The target is an ABC transporter substrate-binding protein from Brevibacillus.

Target sequence: MTGREDKANEWIAEWDKKIAEAKPKVQAAVGDKTVSILQPYAKGIYAFGHNFGRGGDILYGEFQLKAPNAVQKETIDSNTGWAEVSLETLPDFAGDYIFTSGWSGDDTNPESVYSTNVWKGLSAVKKNKVFQIDRKGSYFNDPISLEAQLTFIVEKLT

Starting nanobody, numbered sequentially rather than by an antibody scheme: QVQLQESGGGLVQAGGSLRLSCAASGSIYNGNDMGWYRQAPGKEREFVAGINGPGRTDYADSVKGRFTISRDNAKNTVYLQMNSLKPEDTAVYYCAVGGDSIDVTRFGRGEEPDYWGQGTQVTVSS

Modelled complex:
């Protein structure tokens, strides 16, 4: 009991130190650009805020990176924390950087979105700024998962 | 990690109802898939019902129309309302949490849950 609490407190301290070291570098590299968490699937697209994994608690919480206004309003500031996005409104939700998770072979096929001219025309897509975070490493906020998410985010944004 | 605590099991007569609850704590997001499985004596554990973060649901054919899954994200709790219970529903019911899915949960469709509860006994007498 006490040993587990001491290790948890040590991890939190080390985590805060990692965040403090990475945050200035990430913010300098990203600048005023925006970040979206978007998940295309066979029937459409979800946008996710800070409480739905995929690095959102690091991107929007720890690093305080900016979301497009539509993402901010409809997910981060929303009670539900997510929004359905149509192809028509997709450009309003797409940031300069897009984080997504992979699809599983037993879930959805996102090709109906990826093949569209709307998707292909997004700035993030043209500039190769769409980053697929590891599916398993983004599902939970335990220390191992958070460390993997942090490493990936820093690698892709700096 | 993730801890799951089921409640609401018990003994009930055929045709009756029970409501199971499962509170999740620890390293969980609102987007995680939650669900219920069951295991009758001498049988393999089988999928019962699942719900994803956006609230899309799926059910095993054997319980469709009788069971309803729901979730309360503020409490990190998933519920299973079981109506019109049959002796065949007698089993240990396990709460499960997994990754996230977009269209419908992938529980019972090839994706194995990452965390399991200890189970709660449901016994339906004739």
């Amino acid at each position: 009991m006490t040993g587990r609490e001491d290790k948890a407190n040590e991890w939190i301290a080390e985590w805060d130190k990692k965040i403090a070291e990475a945050k200035p570098k990430v913010q300098a590299a990203v600048g005023d650009k925006t970040v979206s968490i978007l998940q295309p699937y066979a029937k459409g697209i979800y946008a996710f805020g800070h409480n739905f994994g995929r690095g959102g608690d690091i991107l929007y919480g720890e690093f305080q990176l900016k979301a497009p206004n539509a993402v901010q309003k409809e997910t981060i500031d929303s009670n539900t924390g997510w929004a359905e996005v149509s192809l028509e409104t997709l450009p309003d939700f797409a940031g300069d950087y897009i984080f997504t998770s992979g699809w599983s072979g037993d879930d959805t096929n996102p090709e109906s979105v990826y093949s569209t001219n709307v998707w292909k025309g997004l700035s993030a897509v043209k500039k190769n700024k769409v980053f697929q975070i590891d599916r398993k490493g983004s599902y939970f906020n335990d220390p191992i998962s958070l460390e993997a998410q942090l490493t990936f985010i820093v690698e892709k944004l700096t | 990690q993730v801890q799951l605590q089921e409640s609401g099991g018990g003994l009930v007569q055929a045709g009756g109802s029970l409501r199971l609850s499962c509170a999740a704590s620890g390293s969980i997001y609102n987007g995680n898939d939650m669900g219920w499985y069951r295991q009758a004596p001498g049988k393999e554990r089988e999928f019962v019902a699942g719900i994803n973060g956006p609230g899309r649901t799926d059910y095993a054919d054997s319980v469709k129309g009788r069971f309803t899954i729901s979730r309360d994200n503020a409490k990190n709790t998933v519920y299973l309302q079981m109506n019109s219970l049959k002796p065949e529903d007698t089993a240990v019911y396990y709460c499960a949490v997994g990754g996230d899915s977009i269209d419908v949960t992938r529980f019972g469709r090839g994706e194995e849950p990452d965390y399991w509860g200890q189970g709660t006994q449901v016994t339906v007498s004739s």

All structures and binding effects here are computed, not measured.

## CDR3 at 102 and 103

What do I102V and D103W do to the starting nanobody?

The design is predicted to bind more weakly, and its pose is uncertain. Originally, binder Ile102 rests against target Gln39, Tyr41, Tyr46 and Phe48, while binder Asp103 pairs with target Lys43. Valine is shorter and tryptophan is uncharged, so either could cost contact. The starting sequence remains the template.

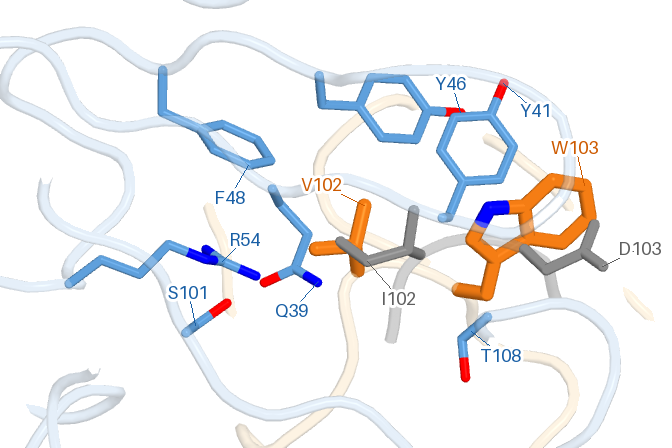
I102V and D103W near target Tyr41, Tyr46 and Phe48, with old side chains gray, new ones orange and target residues blue. Each close-up shows one of several predicted models, with close polar atoms joined by dashes; the text follows the consensus of the predictions, so the two can differ.

## A mutation in each CDR

How does the combination Y29T, P54I and D100E fare?

It is predicted to bind more tightly and becomes the template. Binder Thr29 keeps target Phe140 and Asn141 but gives up the tyrosine's wider contacts, including a hydrogen bond to target Asp57. Binder Ile54 adds target Phe48 to proline's neighbors, Tyr46 and Trp82, and binder Glu100 preserves the salt bridge to target Arg54. Better packing against the aromatic rings may help, though no mutation is tested alone.

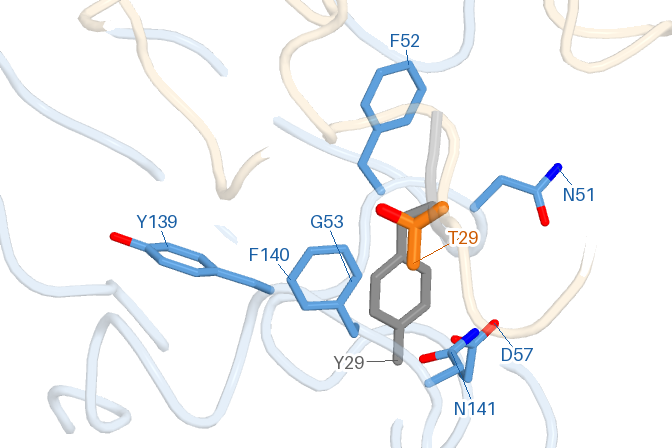
Y29T beside target Asp57, Phe140 and Asn141.

## Positions 29, 102 and 103

What follows from T29Y, I102L and D103E?

Predicted binding is about the same, so the template stays. Binder Tyr29 regains its hydrogen bond to target Asp57. Binder Glu103 forms a salt bridge with target Lys43, which the template's aspartate no longer makes, but stays near the like-charged target Asp107. Binder Leu102 and Ile54 both lose target Phe48. Gains and losses may cancel.

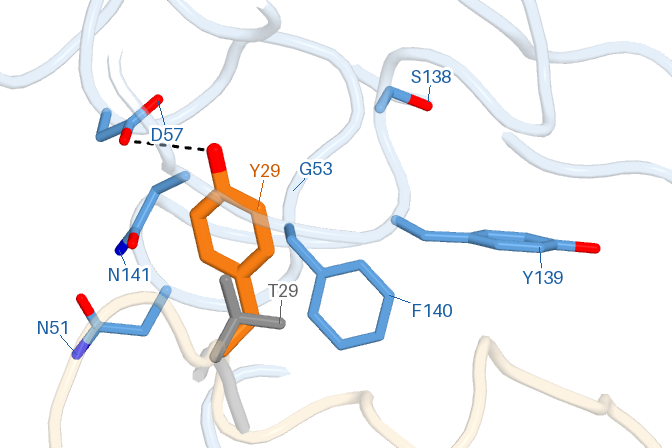
T29Y with target Asp57, Tyr139 and Phe140.

## Positions 29, 30 and 102

And if T29Y comes with N30S and I102M?

The calculation disfavors this design. Binder Tyr29 again bonds to target Asp57, and binder Ser30 keeps the backbone hydrogen bond to target Asn51. Binder Met102, however, holds only target Phe48, leaving Gln39, Tyr41 and Tyr46. A flexible methionine may fill this aromatic patch less well than isoleucine.

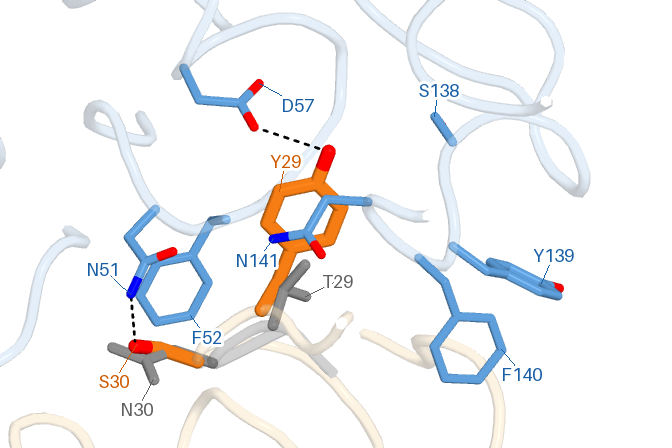
T29Y and N30S near target Asn51, Phe52 and Asp57.

## Positions 27, 30 and 99

What is the effect of S27G, N30D and G99N?

Weaker binding is predicted. Binder Gly27 keeps the backbone hydrogen bond to target Asn141 but loses serine's packing against Asn141 and Asp142. Binder Asp30 preserves asparagine's contacts while adding a charge, and binder Asn99 settles against target Tyr139. The lost packing or the new charge could be responsible.

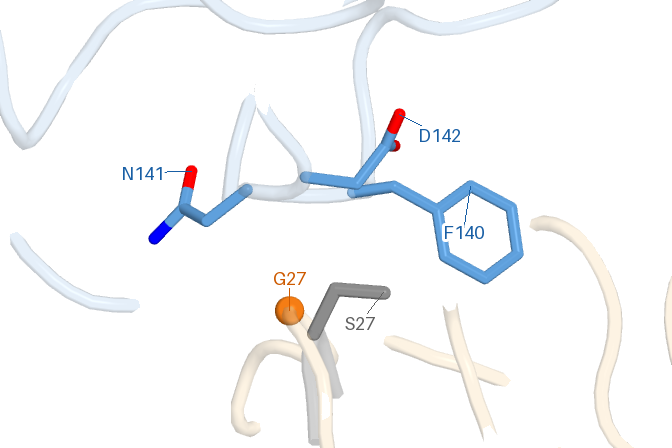
S27G beside target Asn141 and Asp142.

## Positions 31, 56 and 115

How does the template respond to G31T, R56Y and Y115P?

The design is strongly disfavored by the calculation, with no reliable pose. In the template, binder Gly31 grazes target Asn51 and Phe52, binder Arg56 hydrogen-bonds to target Tyr46, and binder Tyr115 lies against target Phe140. Threonine might crowd the loop, while proline removes an aromatic ring and constrains the backbone, but the cause remains open.

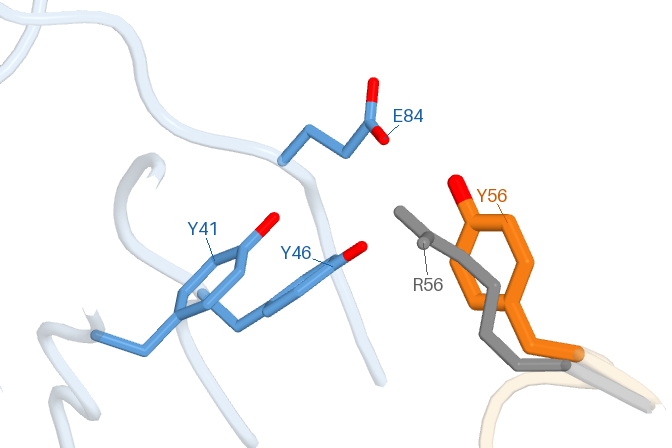
R56Y, laid onto the template's pose, near target Tyr41, Tyr46 and Glu84.

## Positions 29 and 99

What happens with T29L and G99S?

This pair is predicted to bind much more weakly. Binder Leu29 adds target Gly53 and Tyr139 to threonine's contacts, and binder Ser99 meets Tyr139 too. Meanwhile binder Val97 loses target Phe140, and binder Ile54 loses target Phe48. The larger side chains may displace neighboring residues, so local gains need not help overall.

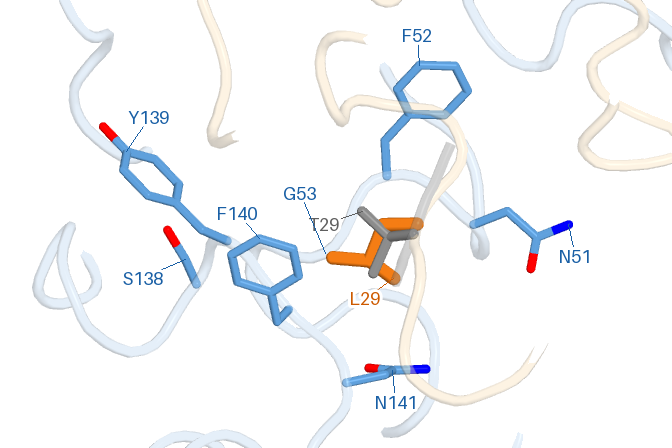
T29L among target Gly53, Tyr139 and Phe140.

## CDR1 at 29 and 31

What comes of pairing T29S with G31R?

Predicted binding is far weaker, and the model cannot place the nanobody with confidence. Serine lacks the methyl group of binder Thr29, which sits against target Phe140 and Asn141. Arginine puts a long, charged side chain where binder Gly31 only brushes target Asn51 and Phe52, and there may be no room for it.

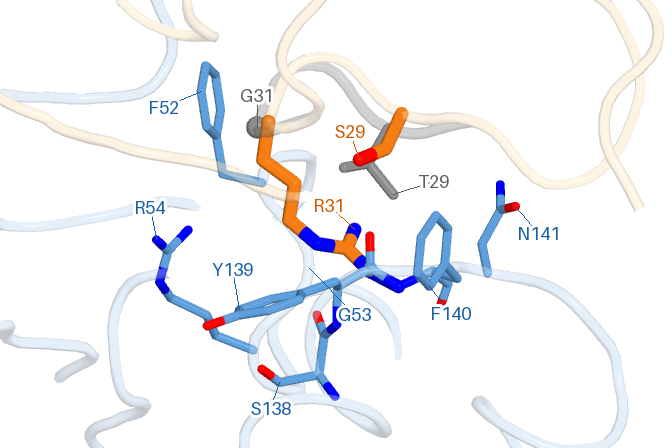
G31R and T29S near target Phe52, Arg54 and Phe140.

## CDR3 at 98 and 111

Where do G98A and E111Q lead?

They lead to weaker predicted binding. Binder Ala98, like glycine, hardly reaches target Phe140. Neutral binder Gln111 loses glutamate's salt bridge to target Arg135, and binder Arg106 parts from target Asp107. Lost charge pairing may contribute, although the Arg135 bridge also disappears in the earlier design whose predicted binding holds level.

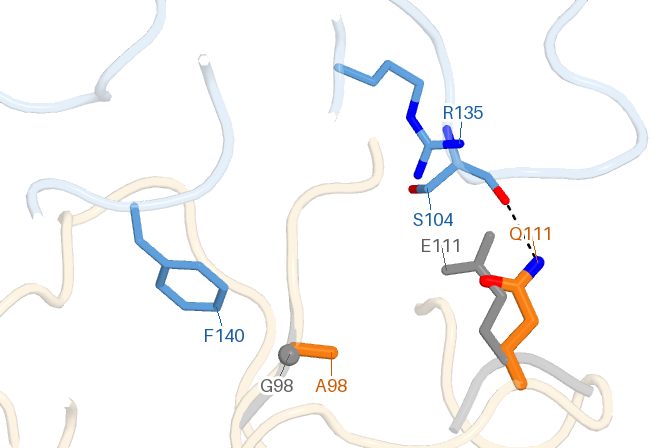
E111Q and G98A with target Ser104, Arg135 and Phe140.

## CDR3 at 98 and 103

What about G98P together with D103S?

The calculation heavily disfavors them and yields no dependable pose. Binder Gly98 has little contact to lose, so proline could instead be distorting the loop. Serine removes the charge of binder Asp103, which lies against target Tyr41 and near Asp107, but any relief from repulsion does not rescue the pair.

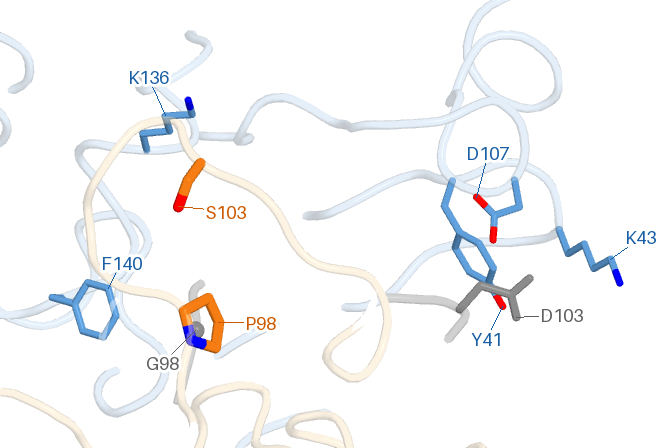
D103S and G98P, laid onto the template's pose, near target Lys43, Asp107 and Phe140.

## Positions 30 and 102

How do N30D and I102V perform together?

The design is predicted to bind more weakly. Binder Asp30 keeps asparagine's contacts with target Asn51 and Phe52. The shorter binder Val102 retains target Gln39, Tyr41 and Tyr46 but not Phe48, and binder Arg106 loses its salt bridge to target Asp107. Both mutations appear in earlier disfavored designs, though never alone.

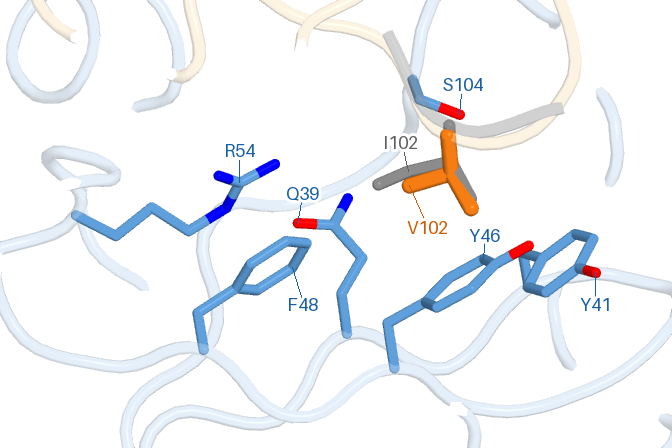
I102V facing target Tyr41, Tyr46 and Phe48.

## CDR3 at 103 and 104

What do D103E and V104G bring?

The calculation favors this design, which becomes the template. Binder Glu103 pairs with target Lys43 and escapes aspartate's closeness to target Asp107, while binder Gly104 makes no steady contact. Binder Glu100 gains a backbone hydrogen bond to target Ser104, and binder Thr29 bonds to the backbone of target Tyr139, although binder Ile54 and Ile102 leave target Phe48. Since D103E appears earlier without a net gain, glycine's flexibility may help the loop settle.

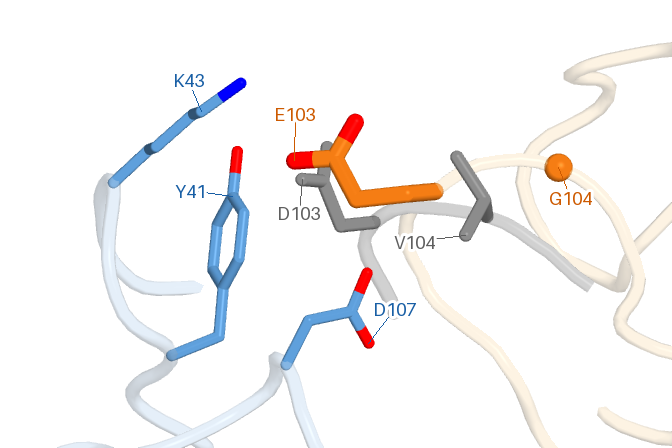
D103E and V104G near target Tyr41, Lys43 and Asp107.

## CDR3 at 99 and 103

How does this template take G99K and E103Q?

Binding is predicted to weaken. Binder Gln103 trades the salt bridge with target Lys43 for contact with target Asp106. Binder Lys99 lies against target Tyr139 and Phe140, while binder Thr29 and Val97 lose Phe140. Both the missing negative charge and crowding by lysine are plausible causes.

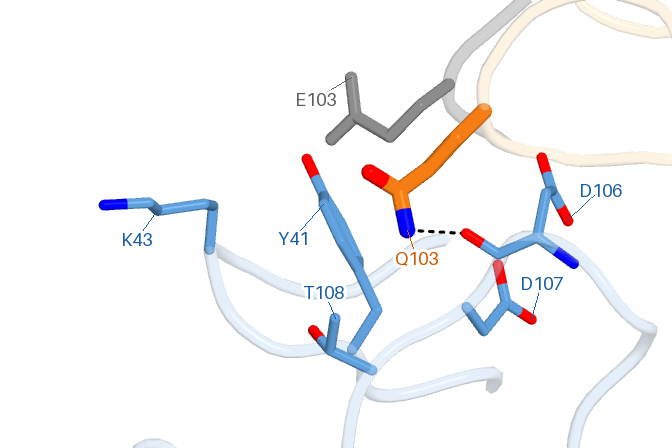
E103Q with target Lys43, Asp106 and Asp107.

## CDR3 at 101 and 102

What results from S101N and I102Y?

Much weaker binding is predicted. Binder Asn101, like serine, only skims the target. Binder Tyr102 reaches target Phe48 and hydrogen-bonds to Arg54, but abandons isoleucine's contacts with target Tyr41, Trp103 and Thr108. The nanobody also loses its salt bridge to target Lys43 and a backbone bond to Ser104, suggesting that the ring pushes CDR3 out of position.

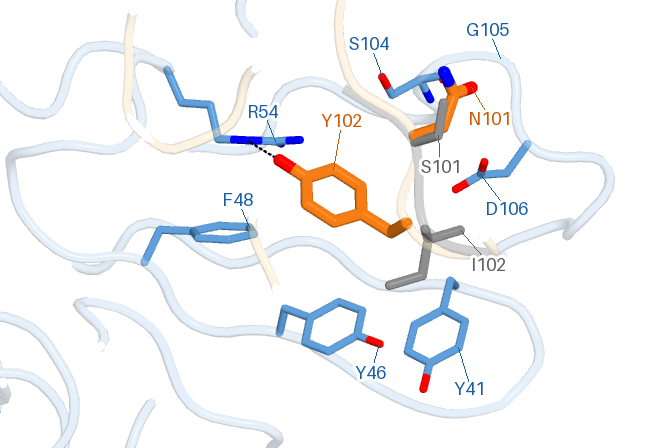
I102Y and S101N near target Phe48, Arg54 and Ser104.

## Positions 29, 54 and 56

What does the calculation make of T29I, I54Y and R56T?

It strongly disfavors them. Binder Tyr54 spreads beyond target Tyr46 and Trp82 to Phe48, Phe52 and Trp103. However, binder Ile29 lacks threonine's hydrogen bond to the backbone of target Tyr139, and binder Thr56 loses arginine's bond to target Tyr46. The added aromatic contact apparently does not make up for these losses.

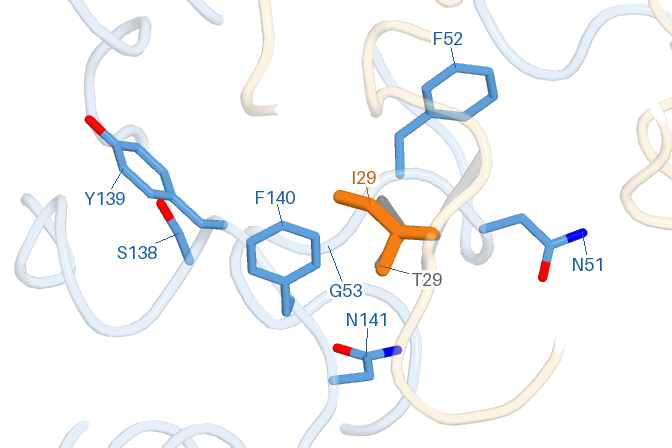
T29I beside target Phe52, Tyr139 and Phe140.

## CDR3 at 106 and 114

What is the outcome of R106Q with D114Y?

Predicted binding is essentially unchanged, and the template is kept. Binder Gln106 gives up the salt bridge to target Asp107 but lies against Ser104 and Gly105. Binder Tyr114 adds target Tyr139 to its contact with Phe140. Either both positions are tolerant, or the new packing offsets the lost bridge.

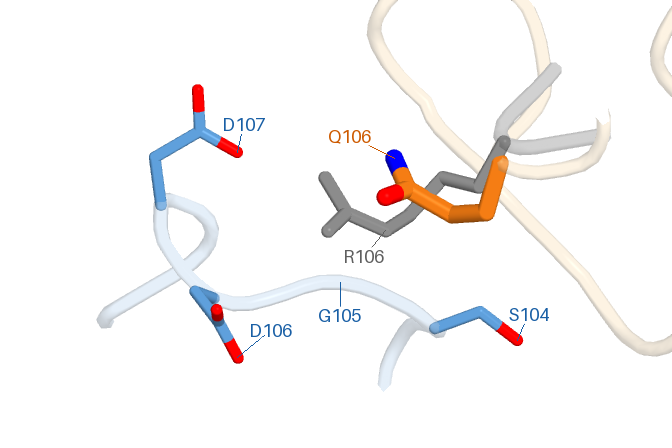
R106Q along target Ser104, Gly105 and Asp107.

## Positions 29 and 100

What happens when T29L is joined by E100G?

The design is predicted to bind far more weakly. Binder Gly100 loses the salt bridge to target Arg54 and the hydrogen bonds to Ser104. Binder Leu29 loses target Phe52 and the bond to Tyr139, and binder Glu103 separates from target Lys43. Glutamate at 100 probably anchors CDR3, though leucine at 29 also appears in another strongly disfavored design.

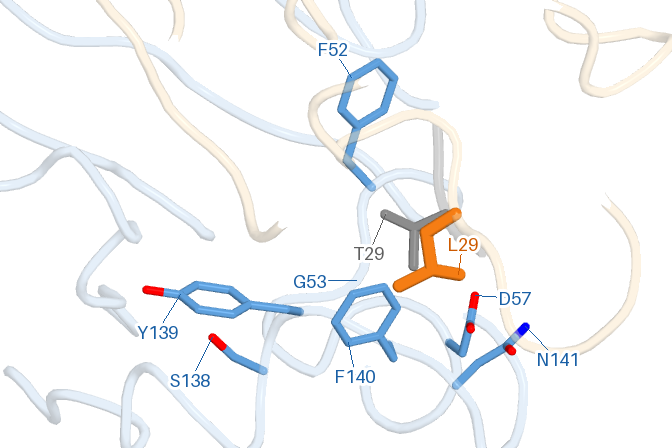
T29L near target Phe52, Tyr139 and Phe140.

## Positions 32 and 54

How do N32M and I54M compare with the template?

They are disfavored by the calculation. Binder Met32 stays against target Phe140 but cannot reproduce asparagine's hydrogen bond to the backbone of target Tyr139. Binder Met54 keeps target Tyr46 and Trp82 and adds Phe48, while binder Val97 loses target Phe140. The missing hydrogen bond may matter more than the added packing.

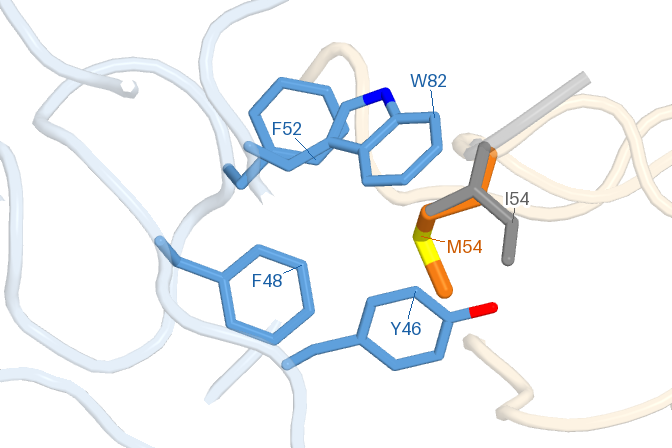
I54M among target Tyr46, Phe48 and Trp82.

## What the predictions favor

The best design carries Y29T, P54I, D100E, D103E and V104G. It has a confidently modelled interface and is predicted to bind much more tightly than the starting nanobody.

Final sequence: QVQLQESGGGLVQAGGSLRLSCAASGSITNGNDMGWYRQAPGKEREFVAGINGIGRTDYADSVKGRFTISRDNAKNTVYLQMNSLKPEDTAVYYCAVGGESIEGTRFGRGEEPDYWGQGTQVTVSS

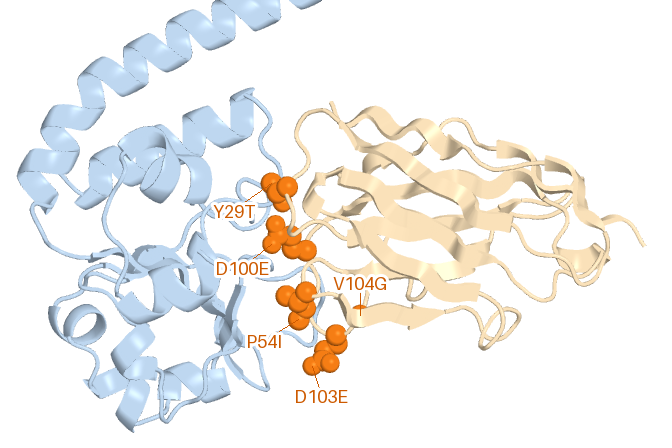
The final complex, with the target pale blue, the binder pale orange and side chains that differ from the start as orange spheres.

Because mutations come in groups, preferences at single positions are inferences. Around target Tyr139 and Phe140, the predictions favor binder Thr29 and Asn32 bonding to the target backbone, with binder Val2, Val97, Asp114 and Tyr115 packed around Phe140. Binder Ser27 and Asn30 add backbone bonds to target Asn141 and Asn51.

On the target's aromatic strands, they favor medium-sized, branched hydrophobic side chains: binder Ile54 against target Tyr46 and Trp82, and binder Ile102 against target Tyr41, Tyr46 and Trp103. Binder Arg56 supplies a hydrogen bond to target Tyr46. For target Arg54 and Lys43, they favor glutamates at binder positions 100 and 103, followed by a flexible Gly104.

The predictions argue against replacing binder Gly31, Gly98 or Gly99, placing leucine or isoleucine at 29, putting tyrosine at 54 or 102, and removing the charge at 100 or 103. Designs that gain packing while giving up the hydrogen bonds and salt bridges at these positions tend to be disfavored.